The target was a monooxygenase from Alphaproteobacteria, possibly a single domain of it: MGRVLAVVTYGLPEGTSREAAVQMFRDSIPRYMATEGLLRKNVLYREGLGGGAYLWESQEAAEAAYNPEWVAYMTEKYNQPPTVEFYEMPITMDREYDTVYDEGAVADAAE

The starting binder was an antibody Fv: VH: QVQLQQSGPDVVRPGVSVKISCKGSGYTFTDNFMHWVKQSHAKSLEWIGVINPNNGNTKYNQKFKGKAAITVDKSSSTAYLELARLTSEDSAIYYCASLIFSTKTYYWGQGTSVTVSS VL: DIVLTQSPATLSVTPGDSVSLSCRASQTLYSSVHWYQQKSHESPRLLIKYAKTLVSGIPSRFSGSGSGTDFTLSINSVETEDFGMYFCQQTREFPLTFGAGTKLELK

This is the structural model for those sequences.
Amino acid sequence: MGRVLAVVTYGLPEGTSREAAVQMFRDSIPRYMATEGLLRKNVLYREGLGGGAYLWESQEAAEAAYNPEWVAYMTEKYNQPPTVEFYEMPITMDREYDTVYDEGAVADAAE
Amino acid sequence: QVQLQQSGPDVVRPGVSVKISCKGSGYTFTDNFMHWVKQSHAKSLEWIGVINPNNGNTKYNQKFKGKAAITVDKSSSTAYLELARLTSEDSAIYYCASLIFSTKTYYWGQGTSVTVSS
Amino acid sequence: DIVLTQSPATLSVTPGDSVSLSCRASQTLYSSVHWYQQKSHESPRLLIKYAKTLVSGIPSRFSGSGSGTDFTLSINSVETEDFGMYFCQQTREFPLTFGAGTKLELK
């Protein structure tokens, strides 16, 4: 039931422009829009660093996505390992769409 | 149906090499990493390493570097484990296992017994 | 390397008893721990994935709990078919590692 945030960062190849990085992120849109269990991705960028804040529907979905096989793939691709951290997200307040997700309210309704 | 079919048992002399096969079927072989695991006497399980079948890249447990070599043949959907310069400590059951991403489940081969006669 | 410590090494029970098997990790795994049953002359059989998720086809008397570093496999009302070895495995990082196992045996 519990939503999970995965915060992922990785080093971009030396000399990667912001424009090149953004195009890489843009090219990934179809894949992430089709990813089962992923509720939201906020792309993260700063010079030398790419990543995402990924809202997953469950801990299992998040951990299966960021498994050691994926870490090995990313390490080869970017010549250094990514950083992955997981956080429970019991409450999501979204003022852009004027919605609130509260796992306590969902659990009570299921009863 | 996901199936990992391993080669039959081997009895070998010390000092030689053995090559074990693992044929995957019922899934896309090149999309899923293939792992090898050793189970020695007293039932302990040790991860040997993994191969990405798409590009042949490997990662090994440091304990098995120089002992184990993992390869694949994409055209036959088969992974291989080669064990070099065998000693009695290499006598074990060797398993292949693959994480099938769609089910998030590791499937295991039936195991291959290697016996190094002293 | 992540060390998994299983306890007890052996658990002797009578059918109908309820039992808990422990797996402790040397660092956080979040929920990337899996539980296997292994009977004589068989490959490991996955029971529980990601600490708590019962694998399809596994009897509901098996359950998993825990997160972080402390994990438990519980068997409610042991049946004679449940005797054998039980292993935990972590898949948080390479090298993948296993616990030494708990033998569940008839008292």
């Amino acid at each position: 039931m519990g939503r999970v945030l995965a915060v992922v960062t990785y080093g971009l190849p030396e000399g990667t422009s912001r424009e090149a990085a953004v195009q890489m992120f843009r090219d990934s849109i179809p894949r992430y829009m089709a990813t089962e269990g992923l509720l939201r991705k906020n792309v993260l960028y700063r010079e030398g660093l790419g990543g995402g804040a990924y809202l997953w529907e469950s801990q299992e979905a998040a951990e299966a996505a960021y498994n050691p096989e994926w870490v090995a793939y990313m390490t080869e691709k970017y010549n250094q390992p990514p950083t992955v951290e997981f956080y429970e997200m019991p409450i999501t307040m979204d003022r852009e769409y004027d919605t609130v997700y509260d796992e306590g309210a969902v659990a009570d309704a299921a009863e | 149906q996901v199936q990992l079919q391993q080669s039959g048992p081997d009895v070998v002399r010390p000092g030689v090499s053995v090559k074990i096969s693992c044929k995957g079927s019922g899934y896309t072989f090149t999309d899923n990493f293939m792992h090898w695991v050793k189970q020695s006497h007293a039932k302990s399980l040790e991860w040997i390493g993994v191969i990405n079948p798409n590009n042949g890249n490997t990662k090994y447990n440091q304990k098995f570097k120089g002992k184990a070599a993992i390869t694949v043949d994409k055209s036959s959907s088969t992974a291989y484990l080669e064990l070099a310069r065998l000693t009695s400590e290499d006598s074990a059951i060797y398993y292949c296992a693959s994480l099938i991403f769609s089910t998030k489940t590791y499937y295991w081969g039936q195991g291959t017994s290697v016996t190094v006669s002293s | 390397d992540i060390v998994l410590t299983q306890s007890p090494a052996t658990l002797s029970v009578t059918p109908g008893d309820s039992v808990s098997l422990s797996c402790r990790a040397s660092q956080t795994l979040y929920s990337s721990v899996h539980w296997y049953q292994q009977k004589s002359h068989e490959s490991p059989r996955l029971l529980i994935k990601y600490a708590k998720t019962l694998v399809s086809g596994i009897p509901s008397r098996f359950s998993g709990s825990g997160s972080g570093t402390d994990f438990t496999l519980s068997i409610n009302s042991v049946e004679t078919e449940d005797f054998g070895m039980y292993f935990c495995q972590q898949t948080r990082e390479f090298p993948l590692t296993f616990g030494a196992g708990t033998k569940l045996e008839l008292k």

The site was mostly helical and rich in glutamate. Target residues E60, E63, E69 and E76 lay among Q59, A64, P68 and A72, with Y66 and N67 in a loop and F86 on a strand. Binder residues are marked VH or VL and numbered sequentially along each chain; unmarked residues belong to the target. The structures and all effects on binding were computed, not measured. Each candidate was compared with the parent sequence, the best design up to that point.

The first candidate, VL Y30L with VL S31V in CDR-L1, was superior by the score and became the parent sequence. The leucine kept the tyrosine's packing against F86 and also reached E63. The valine retained the backbone hydrogen bond to E63 and added packing on Q59. These nonpolar contacts may have outweighed the loss of a salt bridge between VL K49 and E60.

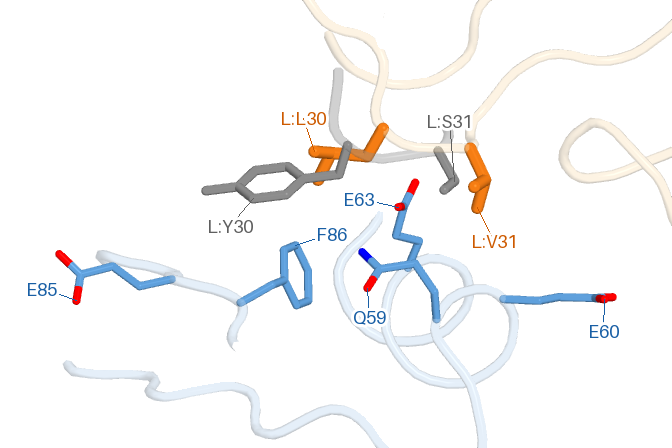
VL Y30L and VL S31V near Q59, E63 and F86, with old side chains gray, new ones orange and target residues blue. In every panel, a dashed line is a polar contact in that particular model; some don't hold up in repeat predictions, and the text doesn't count them.

Combining VH F33L in CDR-H1 with VH L99R in CDR-H3 gave a far inferior candidate, with no reliable model of the complex. The phenylalanine had rested against E69, while the leucine only grazed N67 and E69. Arginine might seem suited to a nearby glutamate, but charge complementarity also requires room and suitable geometry.

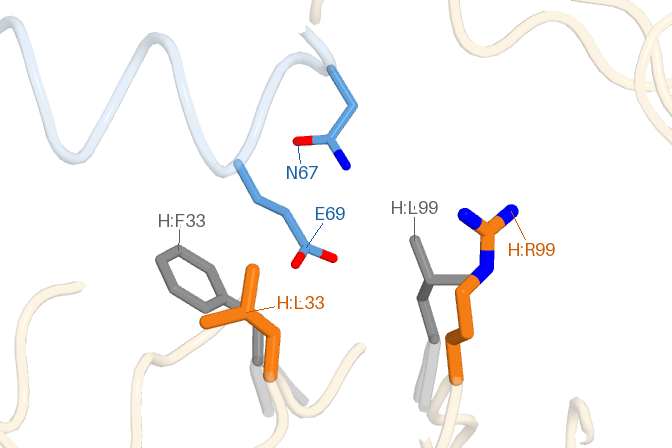
VH F33L and VH L99R, overlaid on the parent pose, near N67 and E69.

VH L99Y with VL L30H was far inferior by the score. The tyrosine made only glancing contacts, and the histidine gave up the leucine's packing on E63 and F86. VL V31 and VL S32 also lost their backbone hydrogen bonds to E63, suggesting that CDR-L1 had loosened its hold.

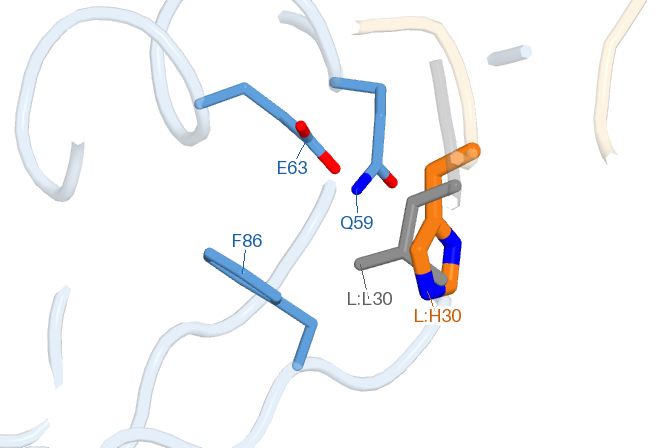
VL L30H with Q59, E63 and F86.

The pair VH Y106F and VL T91S proved superior and was carried forward. In this parent sequence, the CDR-H3 tyrosine only brushed E69, and the phenylalanine made no consistent contact. In CDR-L3, serine grazed P68 just as threonine had. The contacts did not explain the gain.

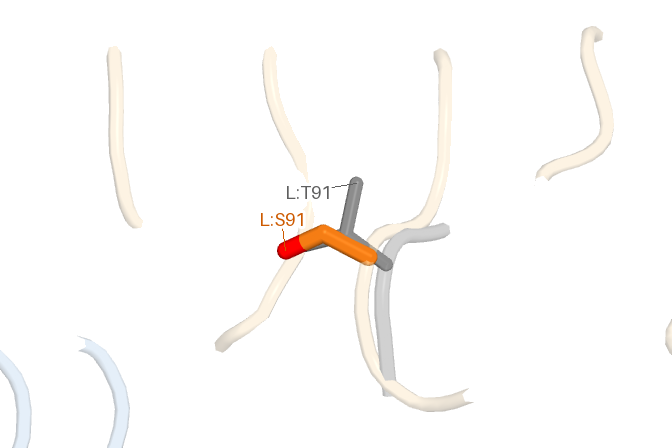
VL T91S, with no target residue close enough to draw.

Two CDR-L3 replacements, VL R92V and VL F94Y, left the candidate far inferior, without a dependable pose. The arginine was then only skimming P68 and F86, whereas the phenylalanine lay against P68 and E69. Aromatic rings pack well on proline, and even an added hydroxyl might have disturbed the fit, although the valine could also have been responsible.

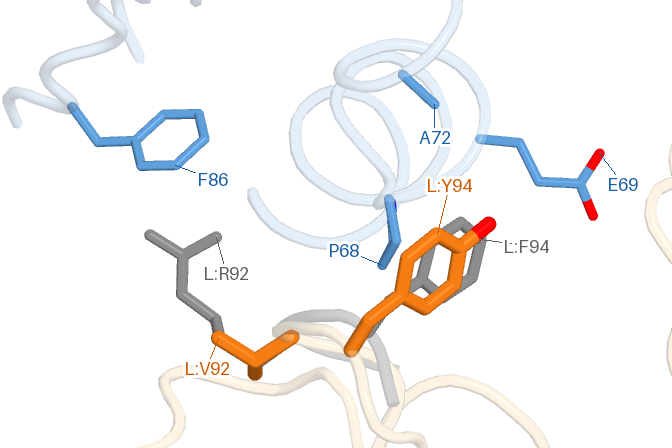
VL R92V and VL F94Y near P68, E69, A72 and F86.

With VH F101K in CDR-H3 and VL L29I in CDR-L1, the candidate was superior by the score and became the parent sequence. VH position 101 had no stable target contact before or after, and VL position 29 remained marginal to E63. However, VL R92 recovered two interactions it had made in the starting design: a salt bridge to E63 and a hydrogen bond to the Y66 backbone. The benefit may therefore have been indirect.

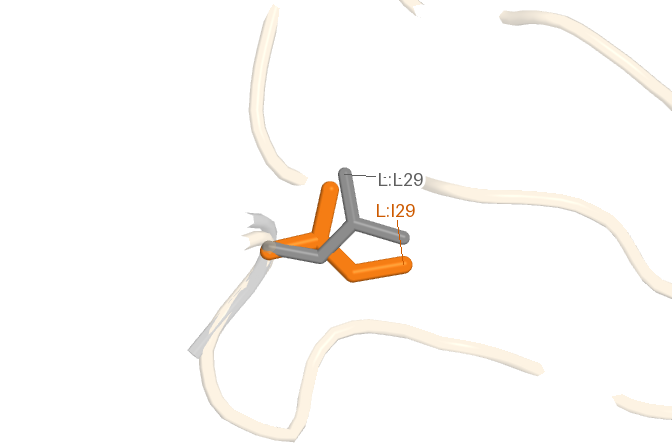
VL L29I, with no target residue within drawing range.

Next came VL V31S with VL R92Y, which was far inferior and could not be placed with confidence. Serine had already supported the backbone bond to E63 in the starting design, though without valine's packing on Q59. Suspicion thus fell more on the tyrosine, which lacked the charge needed for arginine's salt bridge.

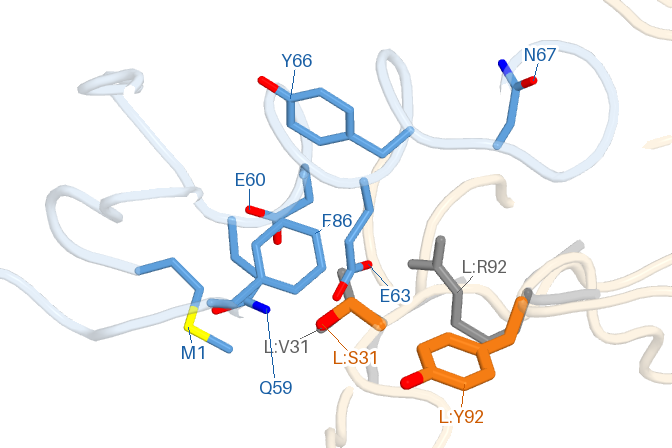
VL V31S and VL R92Y near Q59, E63 and Y66.

VH K104L together with VL S91D was inferior by the score. The CDR-H3 lysine had by now formed a salt bridge with E36, which leucine exchanged for packing on A64. The aspartate barely reached N67 and P68. VL K49 regained its bridge to E60, but VL Y50 lost its packing on E63. Removing a positive charge and adding a negative one plausibly suited this acidic surface poorly.

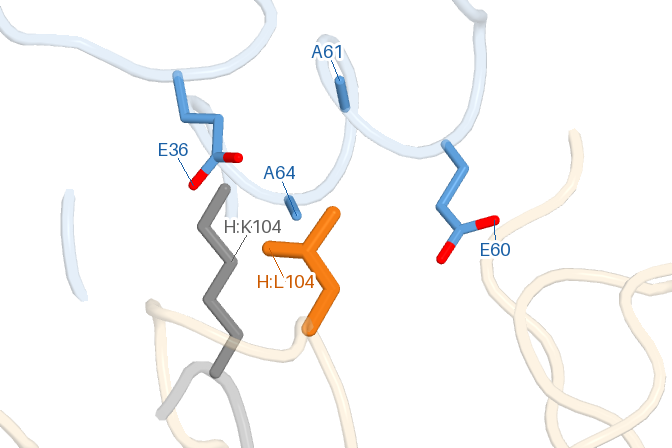
VH K104L with E36, E60 and A64.

In CDR-L2, VL Y50I and VL T53Y produced a far inferior candidate with no trustworthy pose. The original tyrosine had spanned E60, E63 and A64, while the threonine packed against E60 and hydrogen-bonded to it. A broad ring beside a small hydroxyl side chain apparently fitted this helix better than the new pair.

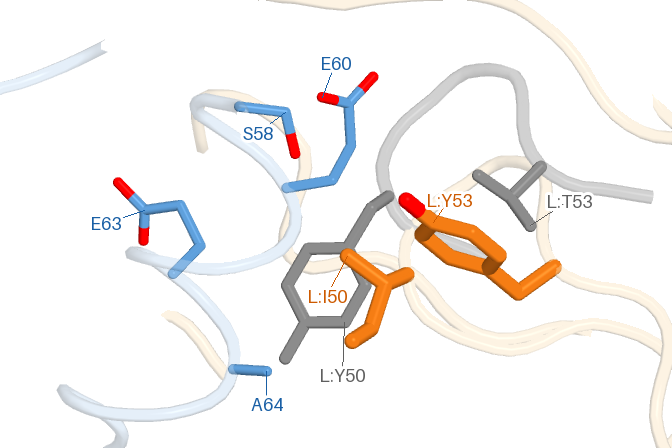
VL Y50I and VL T53Y near E60, E63 and A64.

The candidate carrying VH F33K and VL F94M was also far inferior, its placement uncertain. Both phenylalanines had packed against E69, and the VL ring also covered P68. Flexible side chains may have been poor substitutes for these flat surfaces, even with one offering a complementary charge.

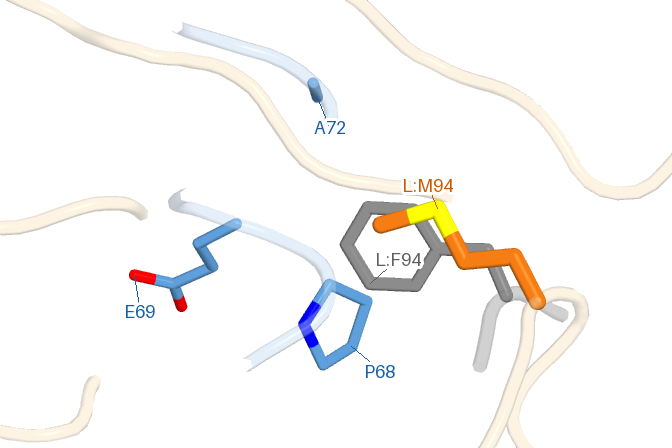
VL F94M, overlaid on the parent pose, near P68, E69 and A72.

VH K104R with VL F94V came out far inferior by the score. In place of lysine's bridge to E36, arginine made salt bridges to E57 and E60, hydrogen-bonded to the E36 backbone and packed along the helix. Meanwhile, valine kept P68 but lost E69, and VL T53 stopped packing on E60. More contacts at one position did not ensure a better interface.

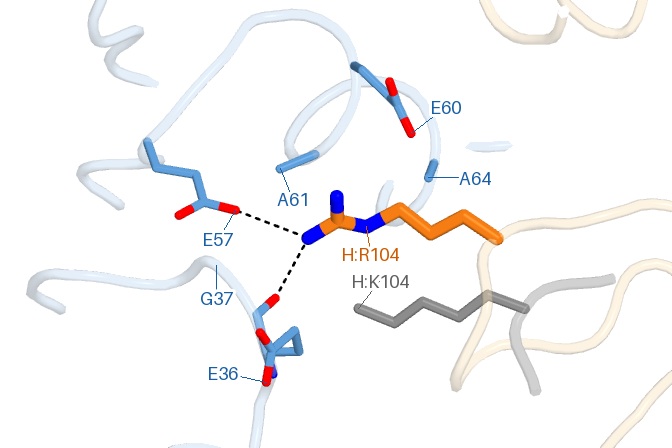
VH K104R with E36, E57, E60, A61 and A64.

Pairing VL S91F with VL R92V gave a far inferior result and no credible pose. A bulky ring replaced a small residue at the edge of P68 and may have crowded CDR-L3. Valine could reproduce neither of arginine's polar interactions with E63 and Y66.

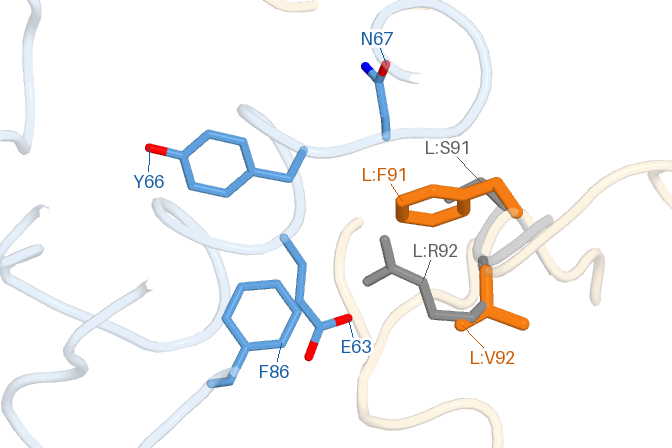
VL S91F and VL R92V, overlaid on the parent pose, near E63, Y66 and N67.

The CDR-H2 replacements VH N55G and VH K59R were about equivalent to the parent sequence by the score and were not retained. Glycine gave up a faint contact with E76, and arginine packed on A72, which lysine had only grazed. These peripheral positions seemed tolerant, although opposing effects could have cancelled.

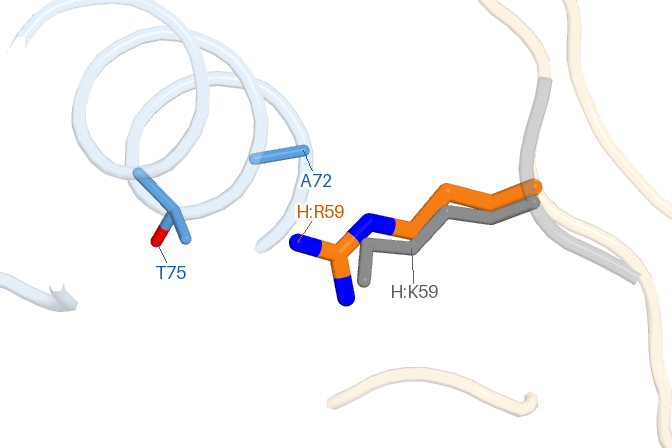
VH K59R with A72 and T75.

For VH N57R with VL I29G, the result was far inferior. In CDR-H2, arginine still packed on E76 but lost asparagine's hydrogen bond and formed no salt bridge. Glycine withdrew from E63, and its neighbors rearranged: VL L30 traded E63 for Q59 and Y87, while VL V31 lost its Q59 packing and its backbone bond to E63. The side chain at VL position 29 may have helped to shape the loop.

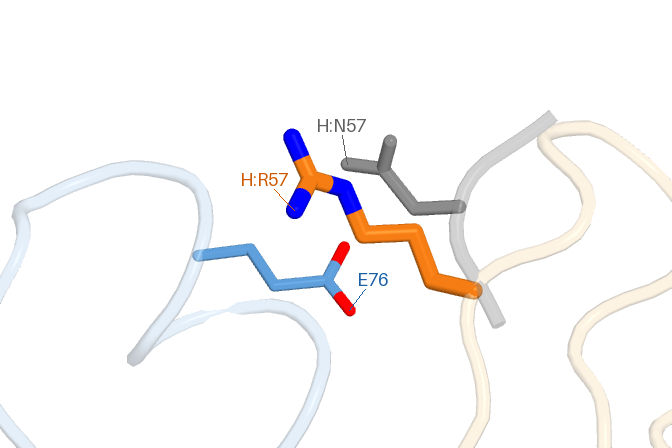
VH N57R with E76.

VL V31G plus VL F94I was far inferior by the score, and the complex was not confidently modelled. Glycine removed the side chain that had met Q59 and probably made CDR-L1 more flexible. Isoleucine preserved hydrophobicity beside P68 and E69, but not the ring's shape.

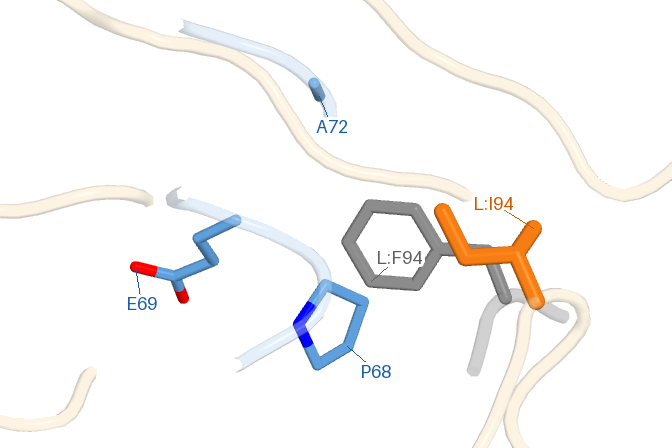
VL F94I, overlaid on the parent pose, near P68, E69 and A72.

The combination of VL I29T and VL Y50M was far inferior as well. Threonine skimmed E63 much as isoleucine had. Methionine kept the tyrosine's contacts with E60 and E63 but missed A64, and VL T53 lost its hold on E60. New packing by VL V31 and a salt bridge from VL K52 to E60 evidently did not compensate.

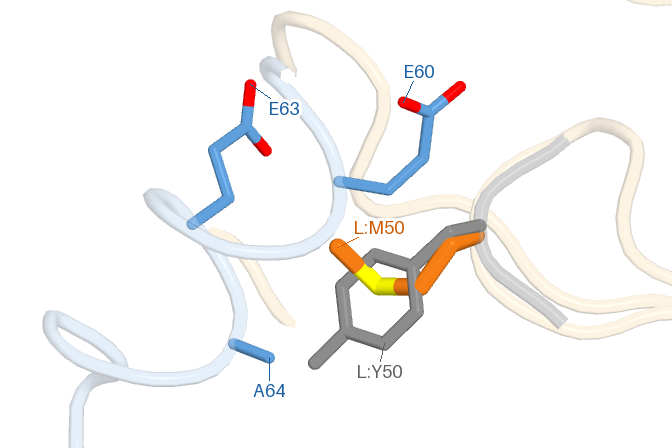
VL Y50M with E60, E63 and A64.

Introducing VL F94R and VL L96F made the candidate far inferior, with no convincing pose. Arginine offered a charge for E69 but removed the ring lying against it and P68. The new phenylalanine, at a position that had scarcely touched P68, apparently could not take over that role.

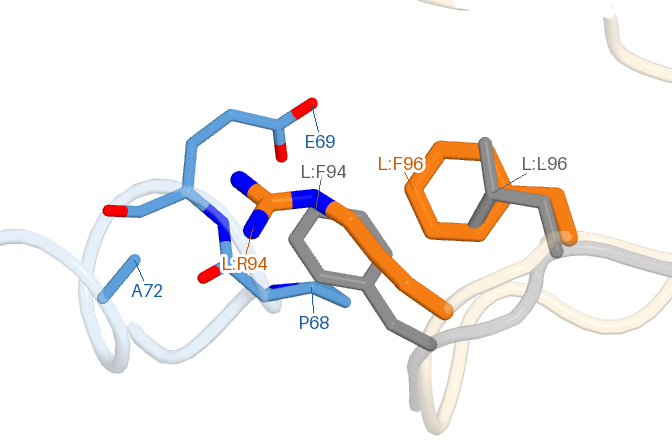
VL F94R and VL L96F near P68, E69 and A72.

VL L30Y with VL F94G was far inferior by the score and left the pose unresolved. The tyrosine replaced a leucine that packed on E63 and F86, but it had been accommodated in the starting design. The likelier cause was therefore the glycine, which left no side chain to cover P68 and E69.

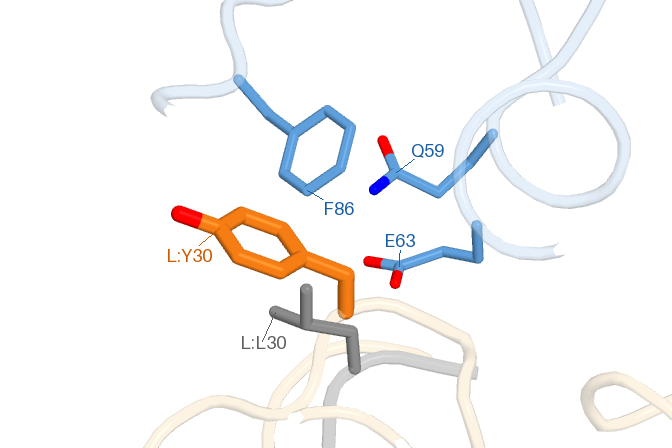
VL L30Y with Q59, E63 and F86.

The best design overall carried VH F101K and VH Y106F, together with VL L29I, VL Y30L, VL S31V and VL T91S. It was far superior to the starting design by the score, and its interface was predicted with confidence: VH: QVQLQQSGPDVVRPGVSVKISCKGSGYTFTDNFMHWVKQSHAKSLEWIGVINPNNGNTKYNQKFKGKAAITVDKSSSTAYLELARLTSEDSAIYYCASLIKSTKTFYWGQGTSVTVSS VL: DIVLTQSPATLSVTPGDSVSLSCRASQTILVSVHWYQQKSHESPRLLIKYAKTLVSGIPSRFSGSGSGTDFTLSINSVETEDFGMYFCQQSREFPLTFGAGTKLELK

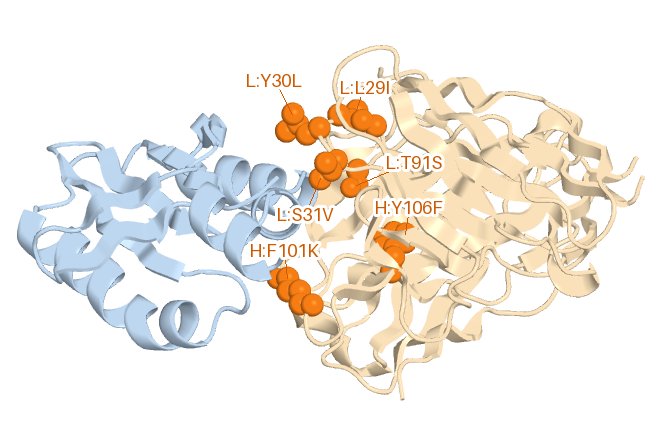
The whole final complex, with the target pale blue, the binder pale orange and side chains that differ from the start as orange spheres.

Because replacements came in pairs, the contribution of any single one remained an inference. Taken together, the predictions favored a firm hold on E63, through backbone hydrogen bonds from VL positions 31 and 32, a serine hydroxyl at VL 32 and an arginine at VL 92 that also reached the Y66 backbone. Beside these, they favored aliphatic side chains at VL 29, 30 and 31, the latter two covering F86 and Q59.

They also favored aromatic rings against the helices: VL Y50 across E60, E63 and A64, VL F94 on P68 and E69, and VH F33 on E69. Polar partners completed the modelled interface, with VL T53 bonding to E60, VH H35 to E69 and VH N57 to E76, while VH K104 paired with E36.

The predictions argued against replacing those rings or VL R92, placing glycine in CDR-L1, or putting bulky or acidic residues at VL 91 and larger ones at VH 99. Although the site was acidic, they gave little support to adding positive charge at the expense of existing packing and hydrogen bonds.